A binder for this site on a Bacteroidota fructosamine kinase faces a problem of mixed chemistry. Aromatic side chains offer broad, greasy surfaces, but among them lie charged groups and loop backbone that give up water at a cost unless they find new hydrogen-bond partners.

The target sequence is: MPFARTCIQMNKEAIESLLIHVIGTDVIVNEVRPIGGGNTSRAFAVKSSQGNFFIKTNRAGLVDMFEKEVKNLELLRKVLPSNTPEVVGYGTIDHVSYFILKLIEPGRRVADFWSDFGRTLSELHRVTGNTFGLEYDNYIGSLPQSNKQNSNWVDFFVNERIWPQAKKAEKVLGTEIVGMISKLSDRLPDLLTQSRPTLLHGDLWSGNFTLNQAGTVCLVDPATYYGNREIEIAFTKLFGGFEDEFYAAYSEVLPLDKGFFDTRADIYNLYPLLVHVNLFGGWYVASVRETLKRFV

The starting minibinder, 75 residues long, is: MTVDEATKKYLKSLDDLDLSFDEAAKLQGKFFDIIQKKFPDLSDADLFKINQKLMRKLGEIAARNLYQRQYRRRR

Computed backbone of the complex, before any changes:
Amino acid sequence: MPFARTCIQMNKEAIESLLIHVIGTDVIVNEVRPIGGGNTSRAFAVKSSQGNFFIKTNRAGLVDMFEKEVKNLELLRKVLPSNTPEVVGYGTIDHVSYFILKLIEPGRRVADFWSDFGRTLSELHRVTGNTFGLEYDNYIGSLPQSNKQNSNWVDFFVNERIWPQAKKAEKVLGTEIVGMISKLSDRLPDLLTQSRPTLLHGDLWSGNFTLNQAGTVCLVDPATYYGNREIEIAFTKLFGGFEDEFYAAYSEVLPLDKGFFDTRADIYNLYPLLVHVNLFGGWYVASVRETLKRFV
Amino acid sequence: MTVDEATKKYLKSLDDLDLSFDEAAKLQGKFFDIIQKKFPDLSDADLFKINQKLMRKLGEIAARNLYQRQYRRRR
Repeated sequence: MPFARTCIQMNKEAIESLLIHVIGTDVIVNEVRPIGGGNTSRAFAVKSSQGNFFIKTNRAGLVDMFEKEVKNLELLRKVLPSNTPEVVGYGTIDHVSYFILKLIEPGRRVADFWSDFGRTLSELHRVTGNTFGLEYDNYIGSLPQSNKQNSNWVDFFVNERIWPQAKKAEKVLGTEIVGMISKLSDRLPDLLTQSRPTLLHGDLWSGNFTLNQAGTVCLVDPATYYGNREIEIAFTKLFGGFEDEFYAAYSEVLPLDKGFFDTRADIYNLYPLLVHVNLFGGWYVASVRETLKRFV
Repeated sequence: MTVDEATKKYLKSLDDLDLSFDEAAKLQGKFFDIIQKKFPDLSDADLFKINQKLMRKLGEIAARNLYQRQYRRRR
């Protein structure tokens, strides 16, 4: 019950008023469907006279997460305008923060969807920057994601990806695992490769893409930054659900060096595993420990 | 029943539920606690494989939530 009391409830009239405010014209809401089926929800699919929308809400004090999600999507849309959702707006109204997209209406999947997806991601990863990180911190899920700029990838990965999550999880992980992380961190200059900073989705797993109307990929829920593209490809492997044609088509454009699939991918996936420890608790610790045993 | 059979049965039971990612993760956390209690001799490697299956299911649930508009249009 205490957790449920912090959730924002939005009835049809409140959503209608919100859309009128954001769009600046009359809106008649025809249907509101909470996402997730729970008794409290912070995401909604909405059908209206002005089109269909996906809306996230939260407490007004947490609007920064939505601001950063808009910034992430704007960076990605500059490169991939047909493969990212269209942002309608974000802000606060009546103690509620909101984030609104046009609802993604999937078309018939194209026959070469996975090859097309691989090529699409390679186009994103061809966009380079001057440093790893961003001018601002953002979020990974509900957790802060530090993006302090650095010209050295291994230093960035250790200081801005691994250790912020490991220190947050310190009590759950225990001193043995934290010690293993420290030992691995000292070895990373010899184990990881350098790259130019490239623009990443930042949270690319099978739950963060869908079909757009053209039947090609639409990337959602980014945690965007400039990084080593290997960390992104690693994450596509962690939960499965990416086909061989995806990797083949990607690699034709941007080859992955020897040792990536055998070794480096598992090292990179310590970051999302630590994030999951912090979001969902100790049952992910076994996955962290099993990965670390391979390298220390 | 083996741990593999129990895991498969549990994961399949989630297919009919309309759960958020967070809700599904909490239910899988409870299942993981139960499976460790019922099968106390599981190795770290066995637990890792079970965790991979649970994480894969979470991805499927998250993708299903993004596709709910498609299912509703078929009604």

All structures and outcomes here are computed, with binding predicted from how a model scores the interface rather than measured.

At the start, binder helices 2 and 3 lie against target W205, F239, F280 and W283, and the binder's tail reaches target T210 and V220. Each mutant carries changes to the binder and is compared with the baseline, the best design so far.

The first mutant, M55I+Q70W, is superior to the start by the score and becomes the baseline. In helix 3, I55 keeps methionine's contacts with target L238, F239 and Y284, trading L273 and H276 for W283. In the tail, Q70 only grazed target P106, whereas W70 lies against I35, F54, L103 and I104. The pose shifts, and binder F21 gains target F239 and H276. Added hydrophobic burial is a plausible cause, though either change could be responsible.

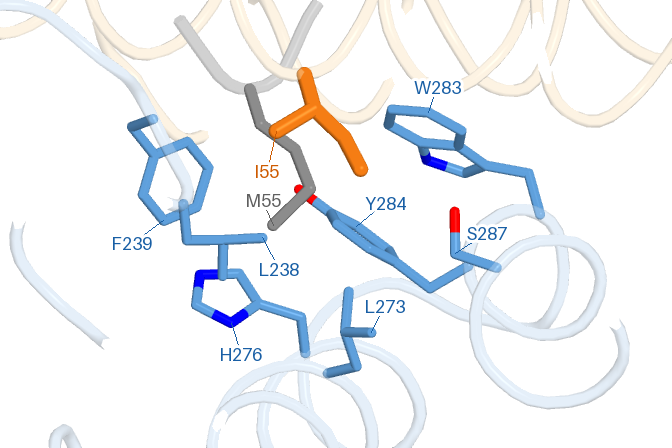
M55I near target L238, F239, W283 and Y284, with the old side chain gray, the new one orange and target residues blue. In every panel, a dashed line is a polar contact in that particular model; some don't hold up in repeat predictions, and the text doesn't count them.

For F21W+I55M the predicted effect is negative. The pose moves again: W21, in helix 2, keeps target W205 and F280 but loses F239 and H276, and the restored methionine reaches only W205 and F239. Both positions seem to fit the aromatic cluster less fully.

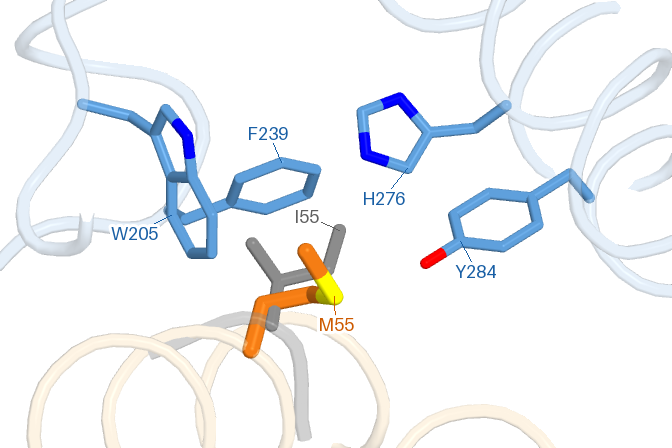
I55M near target W205, F239, H276 and Y284, with the old binder laid onto the new pose.

Q28N+L66T has a positive predicted effect and is carried forward. The shorter amide in helix 2 still rests on target W283. In the tail, leucine merely leaned on target G207, while T66 hydrogen-bonds to its backbone and touches T210. Supplying a polar partner to that loop may explain the gain.

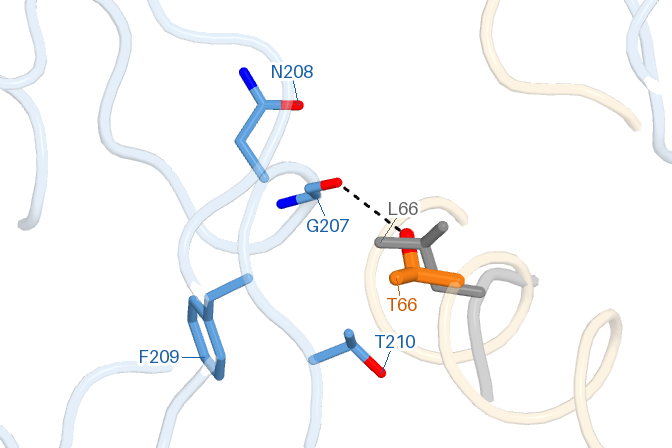
L66T beside target G207, N208, F209 and T210.

F48G+N51K is far inferior by the score. In helix 3, F48 covered target S287 and E290, and N51 hydrogen-bonded to S287 and the W283 backbone. Glycine and lysine scarcely reach this surface, so packing and hydrogen bonds disappear together. Glycine may also destabilize the helix.

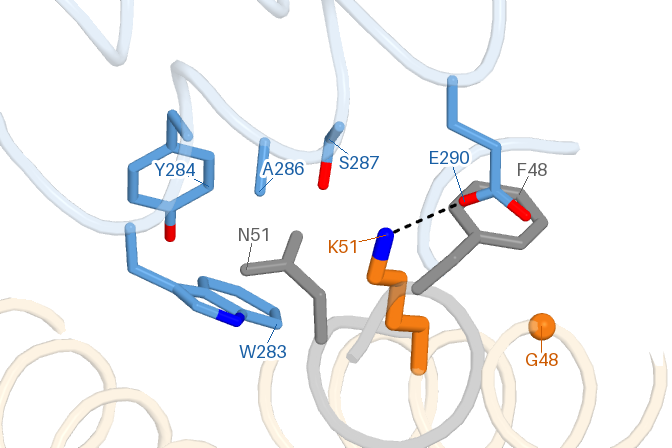
N51K and F48G opposite target W283, A286, S287 and E290.

With N28M+A63D, the predicted effect is negative. M28 meets target W283 as asparagine did, and position 63 remains at the fringe of target S206. Elsewhere, binder F32 loses target A286 and binder R56 loses target F239, but the contacts at the changed positions offer no clear cause.

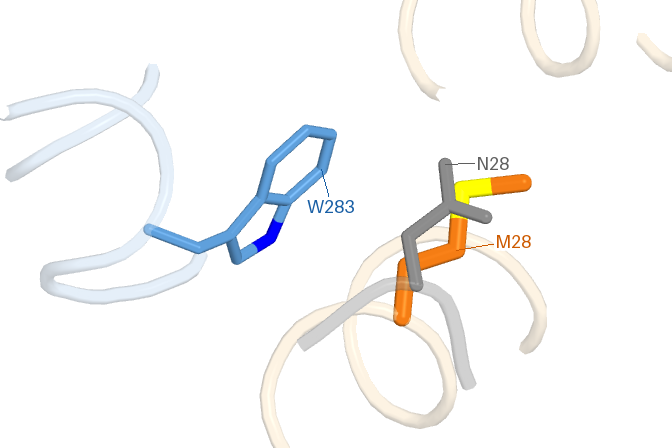
N28M next to target W283.

R56Q+A62V has a strongly negative predicted effect. R56, in helix 3, lay along target F239 and G240; glutamine exchanges that packing for a hydrogen bond to the L238 backbone. V62 still contacts target W205. The loss of arginine's long side chain could matter, as could valine's branching, which suits helices less than alanine does.

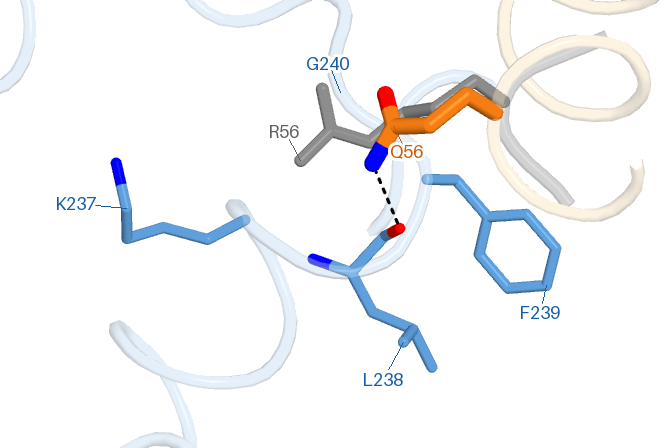
R56Q beside target K237, L238, F239 and G240.

L54I+G59L is far inferior by the score, and the model cannot place it reliably. In the baseline, L54 touches target W283 and the G59 backbone hydrogen-bonds to target S206. So close an approach may leave no room for leucine, but without a dependable pose this is conjecture.

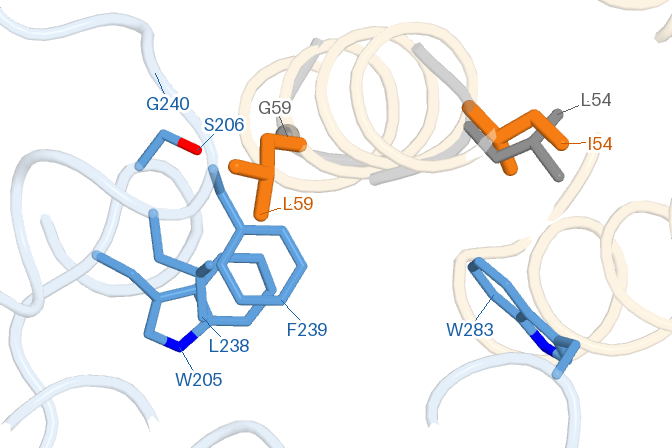
G59L and L54I near target W205, S206, F239 and W283, with the mutant laid onto the baseline's pose.

The predicted effect of F21L+R74K is negative. Of phenylalanine's partners, target W205, F239, H276 and F280, leucine retains only W205, and binder N51 loses its bond to target S287. Position 74 makes no stable contact in either form, which points to the missing ring.

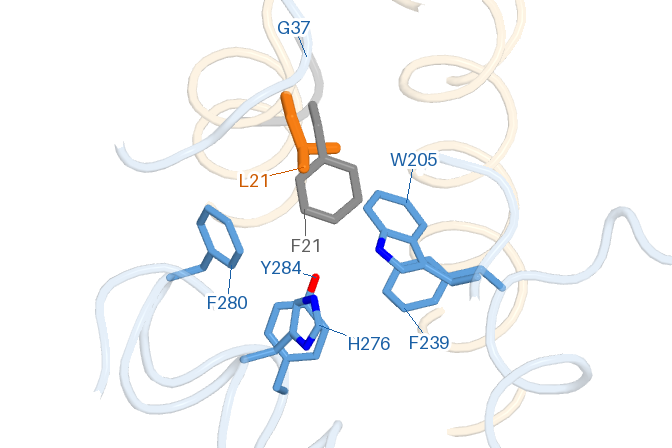
F21L among target W205, F239, H276 and F280.

F48W+L54A is inferior by the score. W48 keeps target E290 but leaves S287, and A54 offers target W283 a smaller side chain. New tail contacts, including binder W70 with target L101, apparently do not compensate.

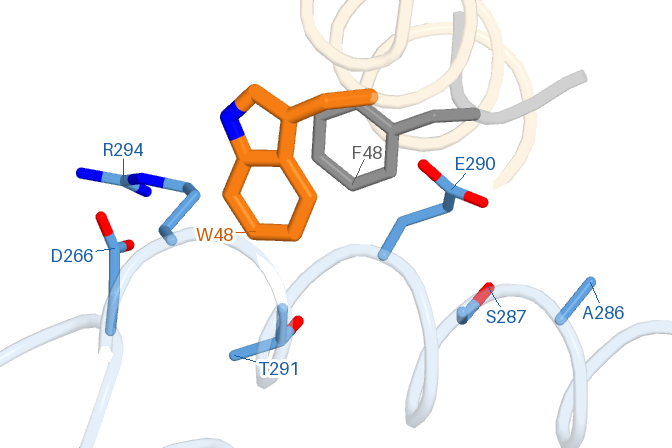
F48W near target A286, S287, E290 and R294.

For N28L+Y67W, the predicted effect is negative. L28 still lies on target W283, and W67 reaches target L211, where tyrosine had no lasting partner. The contacts do not explain the decline, a reminder that more hydrophobic contact need not improve a prediction.

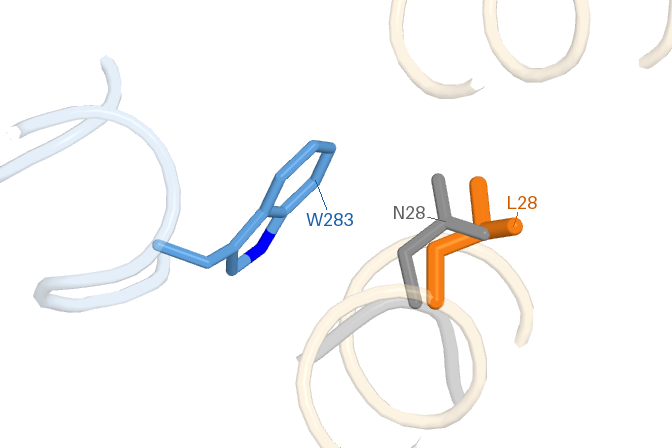
N28L against target W283.

F48Y+Y67D is superior by the score and becomes the baseline. Y48 preserves the ring's packing on target S287 and E290, while D67 just brushes target T210. A hydroxyl may suit that polar surface, and aspartate replaces an unengaged aromatic, but no clear new interaction accounts for the gain.

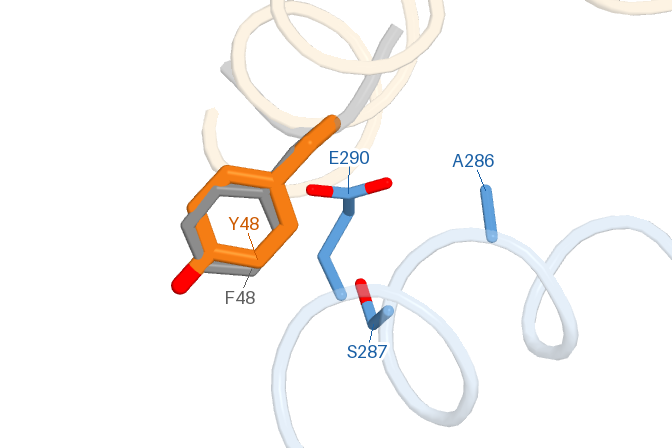
F48Y over target A286, S287 and E290.

G59H+D67H has a strongly negative predicted effect. H67 finds no steady partner. H59 gives up glycine's bond to target S206, contacts W205 and F239, and hydrogen-bonds to H276. Binder F21 loses those same three residues, suggesting that histidine displaces an existing anchor.

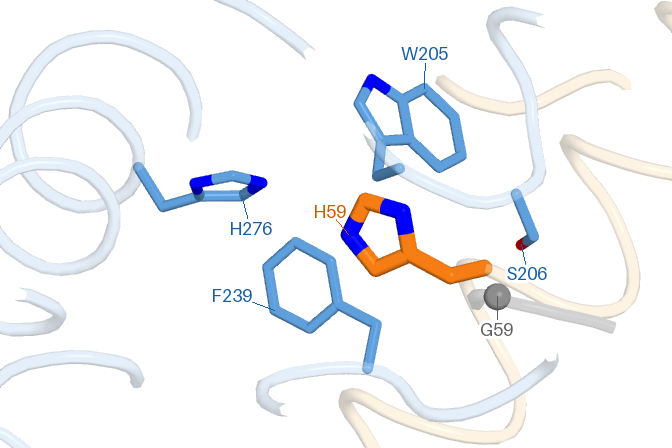
G59H among target W205, S206, F239 and H276.

Y48T+W70I is inferior by the score. T48 loses target S287, as does binder N51. I70 keeps target I104 and T210 and adds P106, but gives up tryptophan's contacts with F54, L101 and V220. Both smaller side chains probably cover their sites less well.

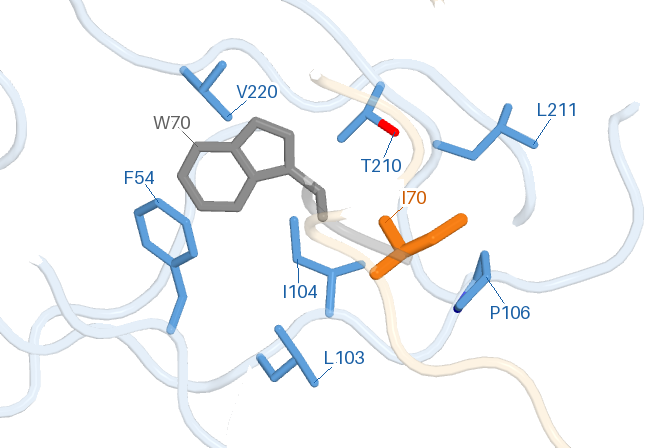
W70I near target F54, I104, P106, T210 and V220.

The predicted effect of L58Q+Y71H is positive, and both changes are kept. Q58, in helix 3, retains leucine's packing on target F239 and W283 and adds a hydrogen bond to Y284. Y71 touched only target P106; H71 also meets L103 and E105 and bonds to the I104 backbone. Nearby, binder T66 gains target F209 and a backbone bond to T210, and binder D67 forms a salt bridge with target R109. Adding polar bonds while preserving packing is the likely benefit.

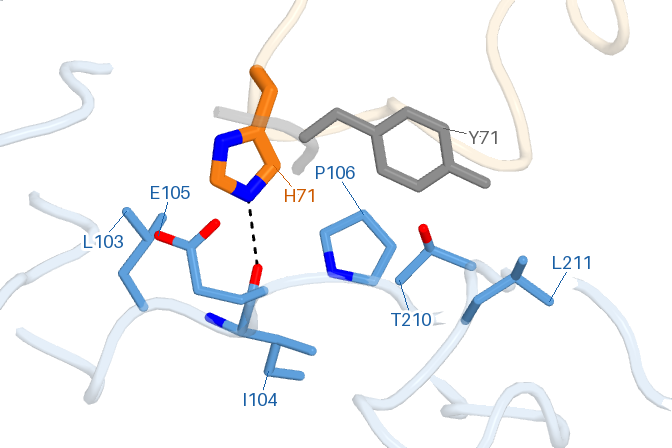
Y71H beside target L103, I104, E105 and P106.

D46E+R72G is about level by the score, so the baseline stands. Position 46 stays off the interface, and position 72 makes only glancing contacts either way. Binder R69 gains target I35 and binder W70 gains target T210, perhaps offsetting the loss of the salt bridge and the new contacts of binder T66.

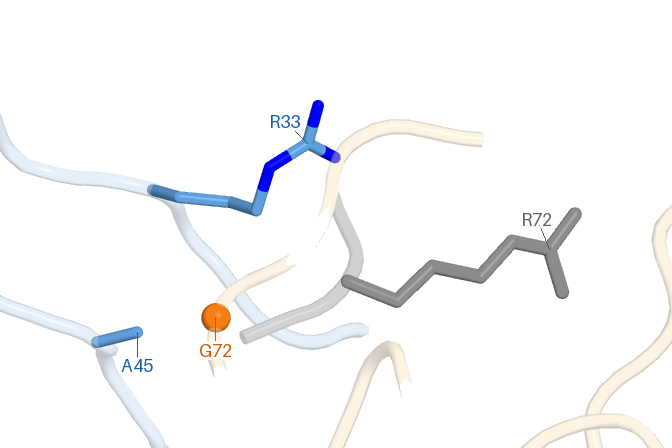
R72G near target R33 and A45, with the old binder laid onto the new pose.

For I50V+R72G, the predicted effect is neutral, and neither change is kept. Position 50 has no stable target contact, while the G72 backbone now hydrogen-bonds to target R33. The same tail contacts are exchanged as before, suggesting that the tail has comparably favorable arrangements.

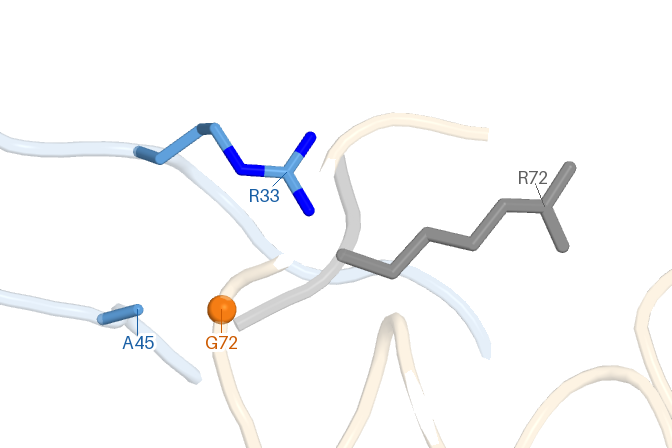
R72G beside target R33 and A45, with the old binder laid onto the new pose.

The best design combines Q28N, F48Y, M55I, L58Q, L66T, Y67D, Q70W and Y71H. It is far superior to the start by the score, and its interface is predicted with confidence.

Its sequence is: MTVDEATKKYLKSLDDLDLSFDEAAKLNGKFFDIIQKKFPDLSDADLYKINQKLIRKQGEIAARNTDQRWHRRRR

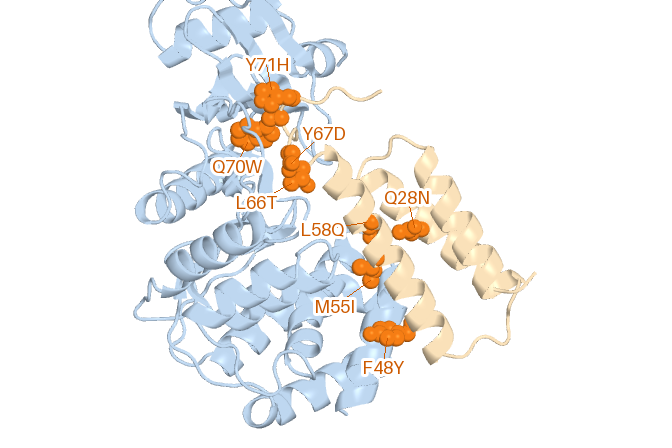
The final complex, with the target pale blue, the binder pale orange and side chains that differ from the start as orange spheres.

Because changes came in pairs, preferences at single positions remain inferences. The predictions favor a snug fit to the target's aromatic cluster: binder F21 among target W205, F239, H276 and F280, binder I55 against target L238, F239, W283 and Y284, and binder R56 along target F239. Glycine at binder position 59 appears to leave necessary room. Binder Y48 supplies a ring over target S287 and E290, while the amides of binder N51 and Q58 combine packing with hydrogen bonds.

In the tail, the predictions favor a large aromatic, binder W70, against target F54, L101 and I104, flanked by polar residues: binder T66 and H71 for the target's backbone, and binder D67 for target R109. They disfavor bulk at binder position 59, leucine or tryptophan at 21, small side chains at 48 or 70, and greasy replacements for N28.